Designing a minibinder for an archaeal AbiEi antitoxin C-terminal domain-containing protein

Target sequence: MSEMKTILVWKKLILEKRRITTSGRIKELAVKMDKNGIRTIRYLQEHGYLIRVLRGFYYVKTPDEREGGYLEHSIYEIVAMALKEKGVGRWYFGLETALKLNNMTHEYYATIYVITDSFETTKIIKIQNYDFRFLKWAGHHFEFGISRKGTLRYSDNEKTVLDIAYQTYRRNSGSNHSLNTIKEYSGLLDIAKLKKYLKRYPVRFQRFSEGII

Starting binder: MEEEIKKMSREELIKQAKDDAFLIVFDTIMIQAIIRAGKAGTKEGKKRLRNTLEELRYFIKRFELTIEELEK

This is the structural model for those sequences.
Amino acid sequence: MSEMKTILVWKKLILEKRRITTSGRIKELAVKMDKNGIRTIRYLQEHGYLIRVLRGFYYVKTPDEREGGYLEHSIYEIVAMALKEKGVGRWYFGLETALKLNNMTHEYYATIYVITDSFETTKIIKIQNYDFRFLKWAGHHFEFGISRKGTLRYSDNEKTVLDIAYQTYRRNSGSNHSLNTIKEYSGLLDIAKLKKYLKRYPVRFQRFSEGII
Amino acid sequence: MEEEIKKMSREELIKQAKDDAFLIVFDTIMIQAIIRAGKAGTKEGKKRLRNTLEELRYFIKRFELTIEELEK
């Protein structure tokens, strides 16, 4: 009986046809059914009706997804939907994640990087079986070199390589290791575009990288 | 079932009609999901389909009687 009313919350979420719901909406529905909101969220998550994506944001699994043991959307699409529902205006998948999304590498990278202008995670978080890291960067990073495909946003080839190289440059104080990514992927880059984007980075990095561009 | 519906207020009848319409839609979605998952031929799947069909018939009948009473 108690479990029937809890599952009814999930049934109502399904009929709303929203793929991402919020803690607030779940609690609102639970109250109408004389159920504790926090316990309802916990039950639905633990029994595979919901997937927590971001704090307070949940993917609603359909009967087909539950019965078939699959998801209709990729983890990238699910996170993109949650970012939209959260109201994050500027974000993209970046760094090594974008190498993969641009088909520039066959290598495995354990962490999925999301660049935003509004929030970050202090630790790696798990969404399903994937590790995510959210990084907050200055607004100028969102003004160039972002590809859009459906709901996905990710840095293009040239921006991805420059962002990786620049992050390495910052960590290693100008070590030549920071340029290895540019050298490795040079055959996949539009040189005119690379030079144009480079002007968006600090002047010291521009000078440091001139020897190989 | 019919006798219980005749005793209900108009507000209760409207709520029941809304609830039954909702549950009818959900039961059809569940039937489709079980079939698409390839479970219709399994012992457990056949039992679940039968139970869902019985539930669906119950809600359809209750919806019909509820609407008839509202029409009075």
């Amino acid at each position: 009986m108690s479990e029937m009313k809890t599952i009814l919350v999930w049934k109502k979420l399904i009929l709303e046809k929203r793929r991402i719901t919020t803690s607030g909406r779940i609690k609102e529905l639970a109250v109408k059914m004389d159920k504790n909101g926090i316990r309802t969220i916990r039950y639905l998550q633990e029994h595979g009706y919901l997937i927590r994506v971001l704090r307070g944001f949940y993917y609603v699994k359909t009967p087909d997804e539950r019965e078939g043991g699959y998801l209709e959307h990729s983890i990238y699409e699910i996170v993109a939907m949650a970012l939209k529902e959260k109201g994050v205006g500027r974000w993209y998948f970046g760094l090594e994640t974008a190498l993969k999304l641009n088909n520039m590498t066959h290598e495995y990278y354990a962490t999925i990087y999301v660049i935003t202008d509004s929030f970050e995670t202090t630790k790696i978080i798990k969404i399903q079986n994937y590790d995510f890291r959210f990084l907050k960067w200055a607004g100028h990073h969102f003004e160039f070199g972002i590809s859009r495909k459906g709901t996905l946003r990710y840095s293009d080839n040239e921006k991805t390589v420059l962002d990786i190289a620049y992050q390495t440059y910052r960590r290693n104080s100008g070590s030549n290791h920071s340029l290895n990514t540019i050298k490795e992927y040079s055959g996949l880059l539009d040189i005119a575009k690379l030079k144009k984007y480079l002007k968006r980075y600090p002047v010291r990095f521009q000078r440091f990288s001139e020897g190989i561009i | 079932m019919e006798e219980e519906i005749k005793k209900m207020s108009r507000e209760e009848l409207i709520k029941q009609a809304k609830d039954d319409a909702f549950l009818i839609v959900f039961d059809t979605i569940m039937i489709q999901a079980i079939i698409r998952a390839g479970k219709a031929g399994t012992k457990e799947g056949k039992k679940r389909l039968r139970n869902t069909l019985e539930e669906l018939r119950y809600f359809i009948k209750r919806f019909e009687l509820t609407i008839e009473e509202l029409e009075k």

The site is mostly helical. One stretch of the target presents W10, K11, K12, I14 and L15, and another presents P63, D64, R66 and E67. The binder lays its second helix across both, while the following loop and third helix also reach E67. All structures and binding outcomes here are computed predictions, not measurements. Each variant is compared with the parent sequence, the best design up to that point.

1. R48H replaces a third-helix arginine of the binder that forms a salt bridge with target E67. After this substitution, the binder is predicted to bind about as before. Histidine only grazes E67, so the bridge appears dispensable. The parent sequence keeps R48.

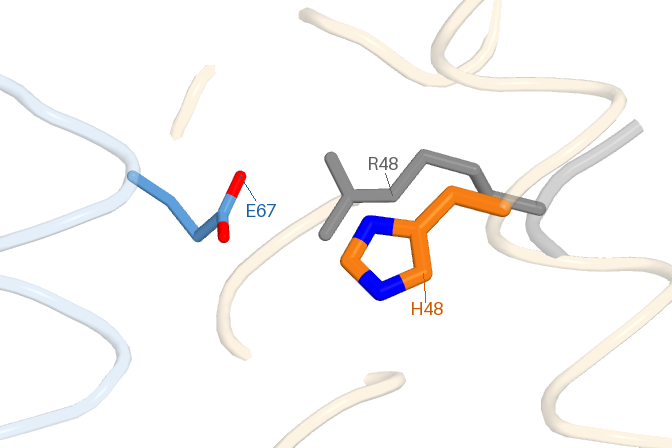
R48H beside target E67, with the old side chain gray, the new one orange and target residues blue. Each close-up shows one of several predicted models, with close polar atoms joined by dashes; the text follows the consensus of the predictions, so the two can differ.

2. D19E, F26L and I34V all fall in the second helix. Binder D19 has no stable contact, F26 lies against target W10, K11, I14 and P63, and I34 grazes E67. With these introduced, predicted affinity rises. The longer E19 bridges to target K12, L26 keeps all of phenylalanine's partners except W10, and V34 settles against E67. No single substitution can be credited, and all three enter the parent sequence.

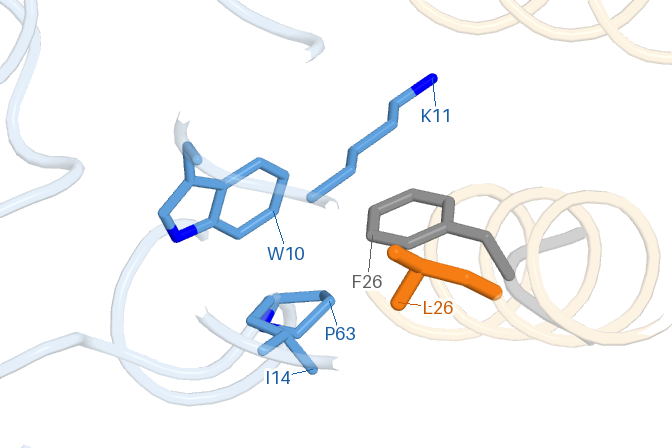
F26L with target W10, K11, I14 and P63.

3. I29V, A33L and R36E come next. Binder I29 touches target P63, A33 sits against P63, D64 and E67, and R36 bridges to D64. Provided these are present, the binder's hold is expected to loosen sharply. L33 keeps alanine's partners, but V29 and E36 lose theirs. A shortened side chain, crowding at 33 and an acid near D64 could each contribute. None is kept.

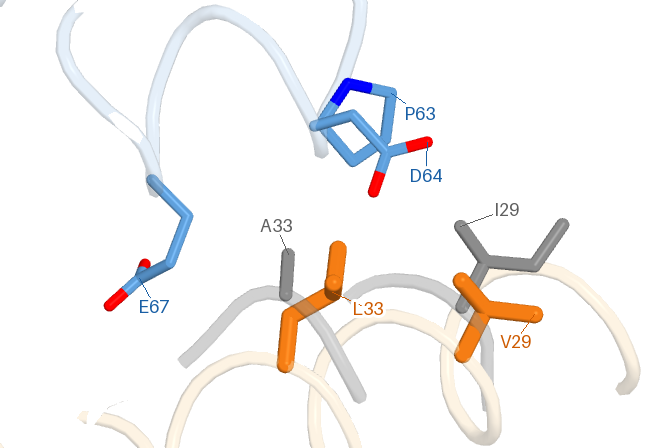
A33L and I29V with target P63, D64 and E67.

4. E19K reverses the charge of the binder residue paired with target K12. After this substitution, the binder is predicted to bind more loosely. K19 puts one positive charge beside another, so repulsion probably replaces attraction. E19 stays.

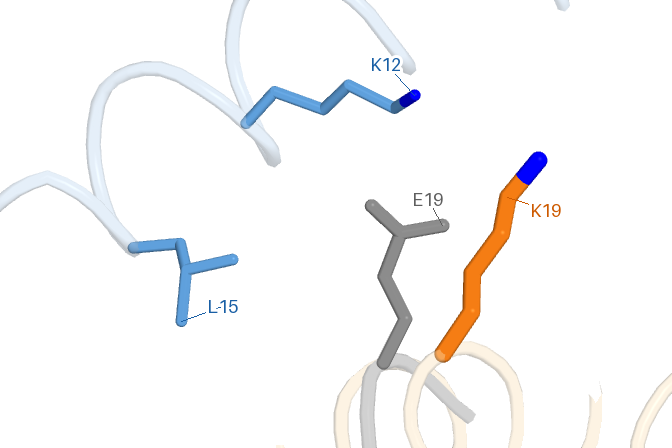
E19K with target K12 and L15.

5. A37N enlarges a second-helix alanine that rests on target E67. With it introduced, predicted affinity falls. Asparagine hydrogen-bonds to target D64 and touches E67 and G68, but binder K39 loses its salt bridge to E67. The new bond may not repay that loss, and A37 remains.

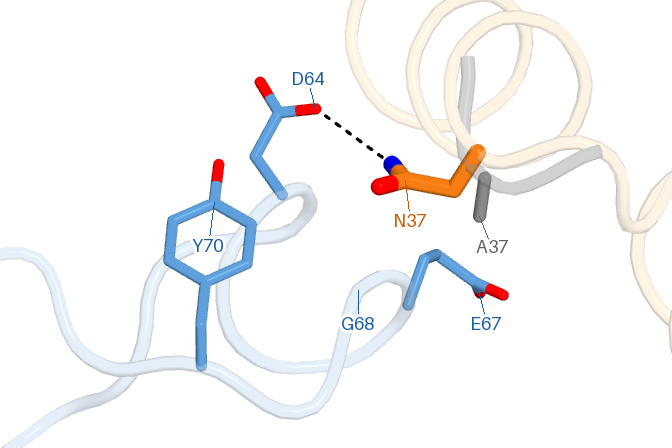
A37N with target D64, E67, G68 and Y70.

6. R36I puts a hydrophobic side chain where the binder bridges to target D64. Provided it is present, the modelled hold loosens. Isoleucine finds no lasting partner, which suggests that this bridge matters, unlike the one from R48. R36 is retained.

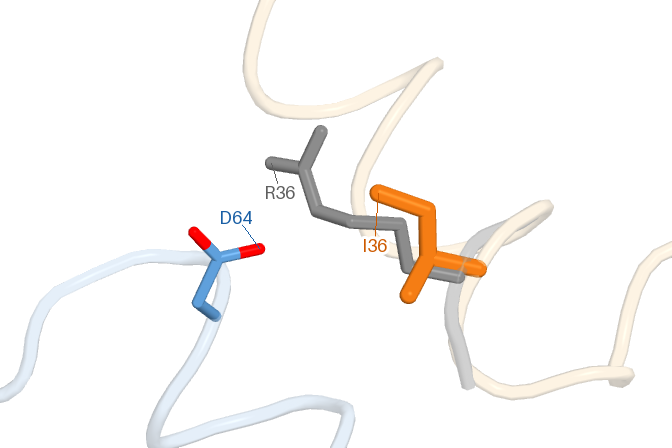
R36I beside target D64.

7. M30R changes a mid-helix methionine lying against target W10, K11 and P63. After this substitution, the binder is predicted to bind more tightly. Arginine keeps those contacts, presumably through its long aliphatic stem, and binder F59 now reaches target L8. The new charge lies near target K11 and R66, however, so the contacts do not fully explain the gain. R30 joins the parent sequence.

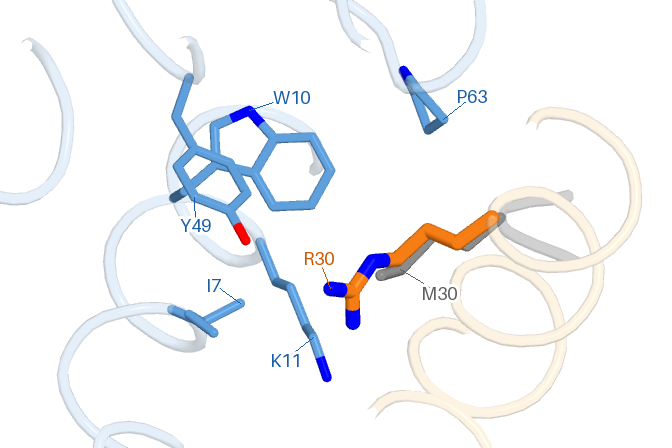
M30R with target I7, W10, K11, Y49 and P63.

8. L26N replaces the binder leucine that nestles against target K11, I14 and P63. With asparagine introduced, predicted affinity falls steeply. The binder can no longer be placed reliably on the target. A short polar group is probably a poor partner for I14 and the hydrocarbon stem of K11. L26 stays.

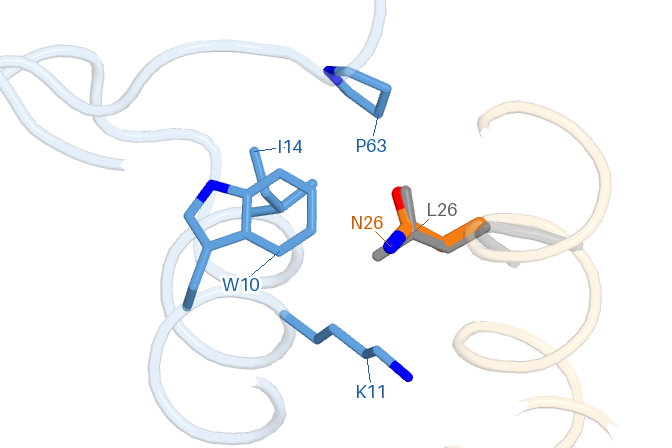
L26N, laid onto the parent's pose, with target W10, K11, I14 and P63.

9. I29V, A33P and R48I alter the binder's contacts with target P63 (I29 and A33), D64 (A33) and E67 (A33 and R48). Provided these are present, the hold is expected to loosen greatly. No dependable binding arrangement emerges. Proline, which disrupts helical hydrogen bonding, is a natural suspect, but its effect is not isolated. All three are dropped.

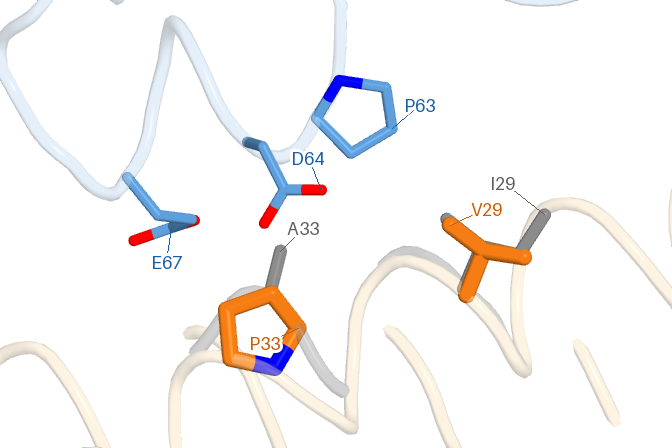
A33P and I29V, laid onto the parent's pose, with target P63, D64 and E67.

10. F22Q replaces a second-helix ring that leans on target I14 and L15. After this substitution, the binder is expected to bind more tightly. Glutamine retains only L15, which binder L23 now touches too. A slimmer side chain may let the helix seat better, though that is uncertain. Q22 enters the parent sequence.

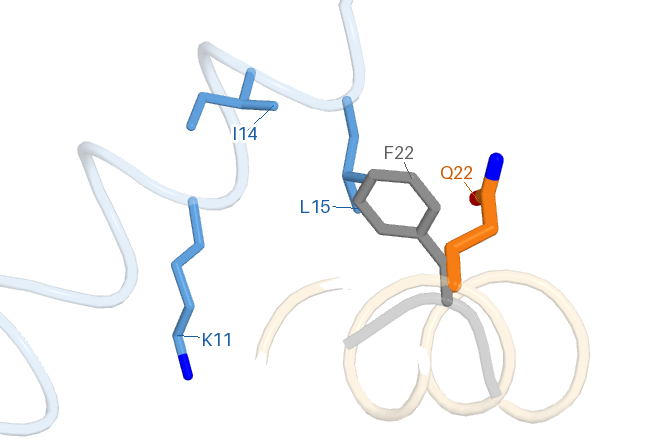
F22Q with target K11, I14 and L15.

11. L26F restores the starting residue where the binder's leucine now touches target K11 and I14. With it introduced, predicted affinity falls sharply. The ring adds W10 and P63, but binder L23 loses target L15 and binder F59 loses target L8. The extra bulk seems to prop the surfaces apart, so touching more residues locally need not help. L26 is kept.

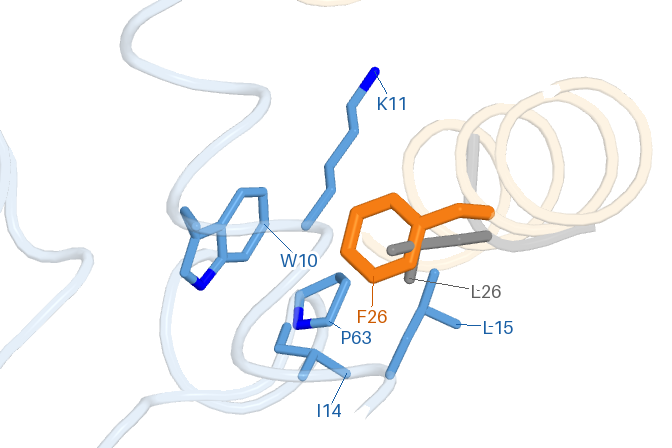
L26F with target W10, K11, I14, L15 and P63.

12. R48Q neutralizes the binder arginine that bridges to target E67 while lying near the positive R66. Provided it is present, the modelled hold is about the same. Glutamine merely brushes target Y49, R66 and E67. As with histidine, losing the bridge costs little, perhaps because repulsion from R66 goes too. The parent sequence is unchanged.

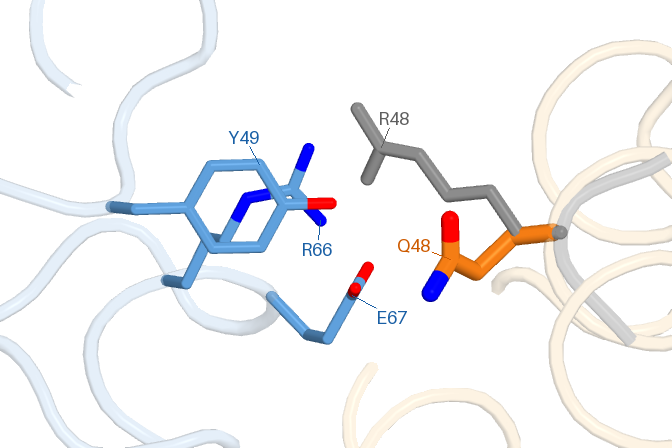
R48Q with target Y49, R66 and E67.

13. A33R puts a long, charged side chain where the binder's methyl group meets target P63, D64 and E67. After this substitution, the binder is predicted to bind far more loosely. The complex has no trustworthy modelled arrangement. Despite the nearby acids, there is probably too little room for arginine. A33 stays.

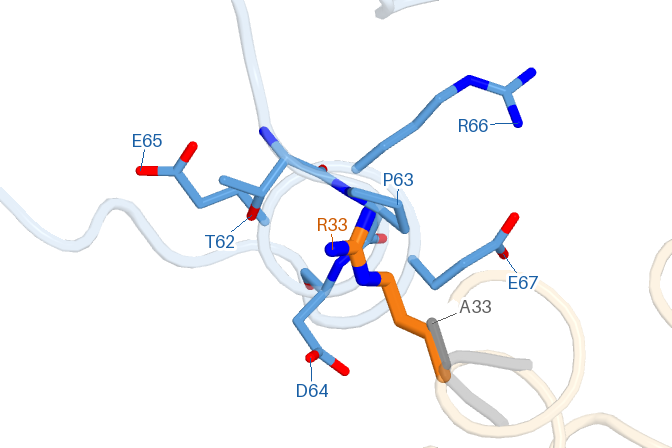
A33R, laid onto the parent's pose, with target T62, P63, D64, E65, R66 and E67.

14. A33S changes that same alanine, together with E55A and F59M in the third helix. Binder E55 touches target M4 and bridges to K11, while F59 rests on L8. With these introduced, predicted affinity falls. Serine keeps alanine's contacts and adds hydrogen bonds to D64, but A55 scarcely reaches its partners and M59 loses L8. The third-helix losses may outweigh the new bonds, although the effects cannot be separated. None is carried forward.

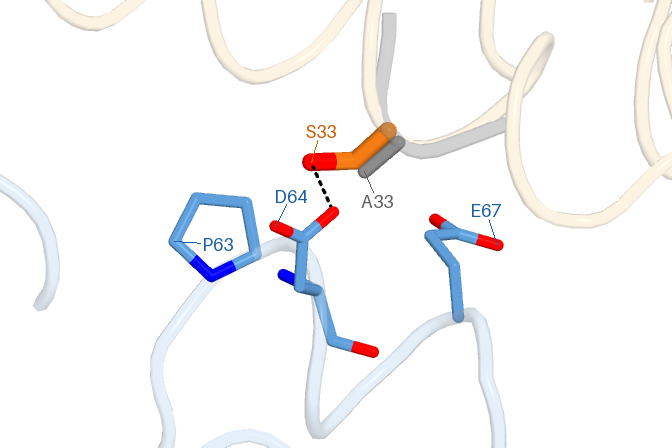
A33S with target P63, D64 and E67.

15. V34P places proline in the second helix, where valine touches target E67. Provided it is present, the hold is expected to loosen greatly. Proline still meets E67, but the binder shifts and its K39 loses the bridge to that residue, plausibly because the helix is distorted. V34 remains.

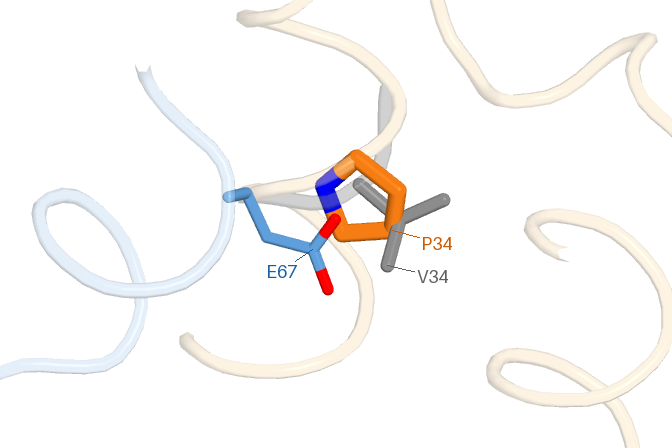
V34P beside target E67.

The best design is variant 10, which carries D19E, F22Q, F26L, M30R and I34V. Its interface is modelled with confidence, and it is predicted to bind far better than the starting binder.

Final sequence: MEEEIKKMSREELIKQAKEDAQLIVLDTIRIQAVIRAGKAGTKEGKKRLRNTLEELRYFIKRFELTIEELEK

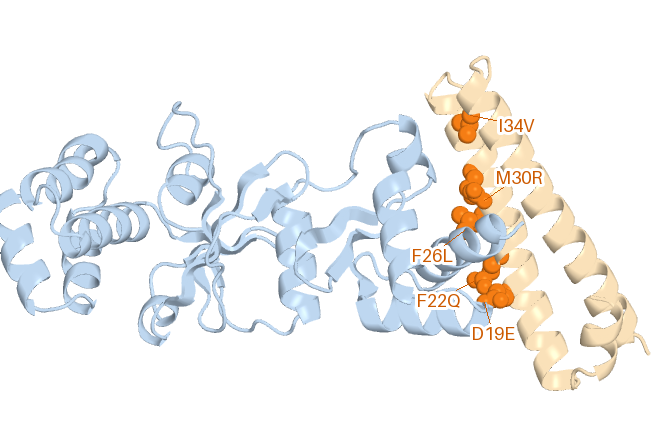
The final complex, with the target pale blue, the binder pale orange and side chains that differ from the start as orange spheres.

The predictions favor an unbroken second helix whose side chains match the target in size and charge. Near target K11 through L15, they favor leucine at binder position 26 over asparagine or phenylalanine, glutamine over phenylalanine at 22, arginine over methionine at 30, and an acid at 19 facing K12. Near target P63 through E67, they favor alanine at 33 and 37, and arginine at 36 to pair with D64. Binder I29, K39, E55 and F59 look worth keeping, though none is tested alone, while position 48 tolerates histidine or glutamine. The features to avoid are bulk at 33, proline within the helix, a positive charge at 19, and new contacts gained at the expense of existing ones.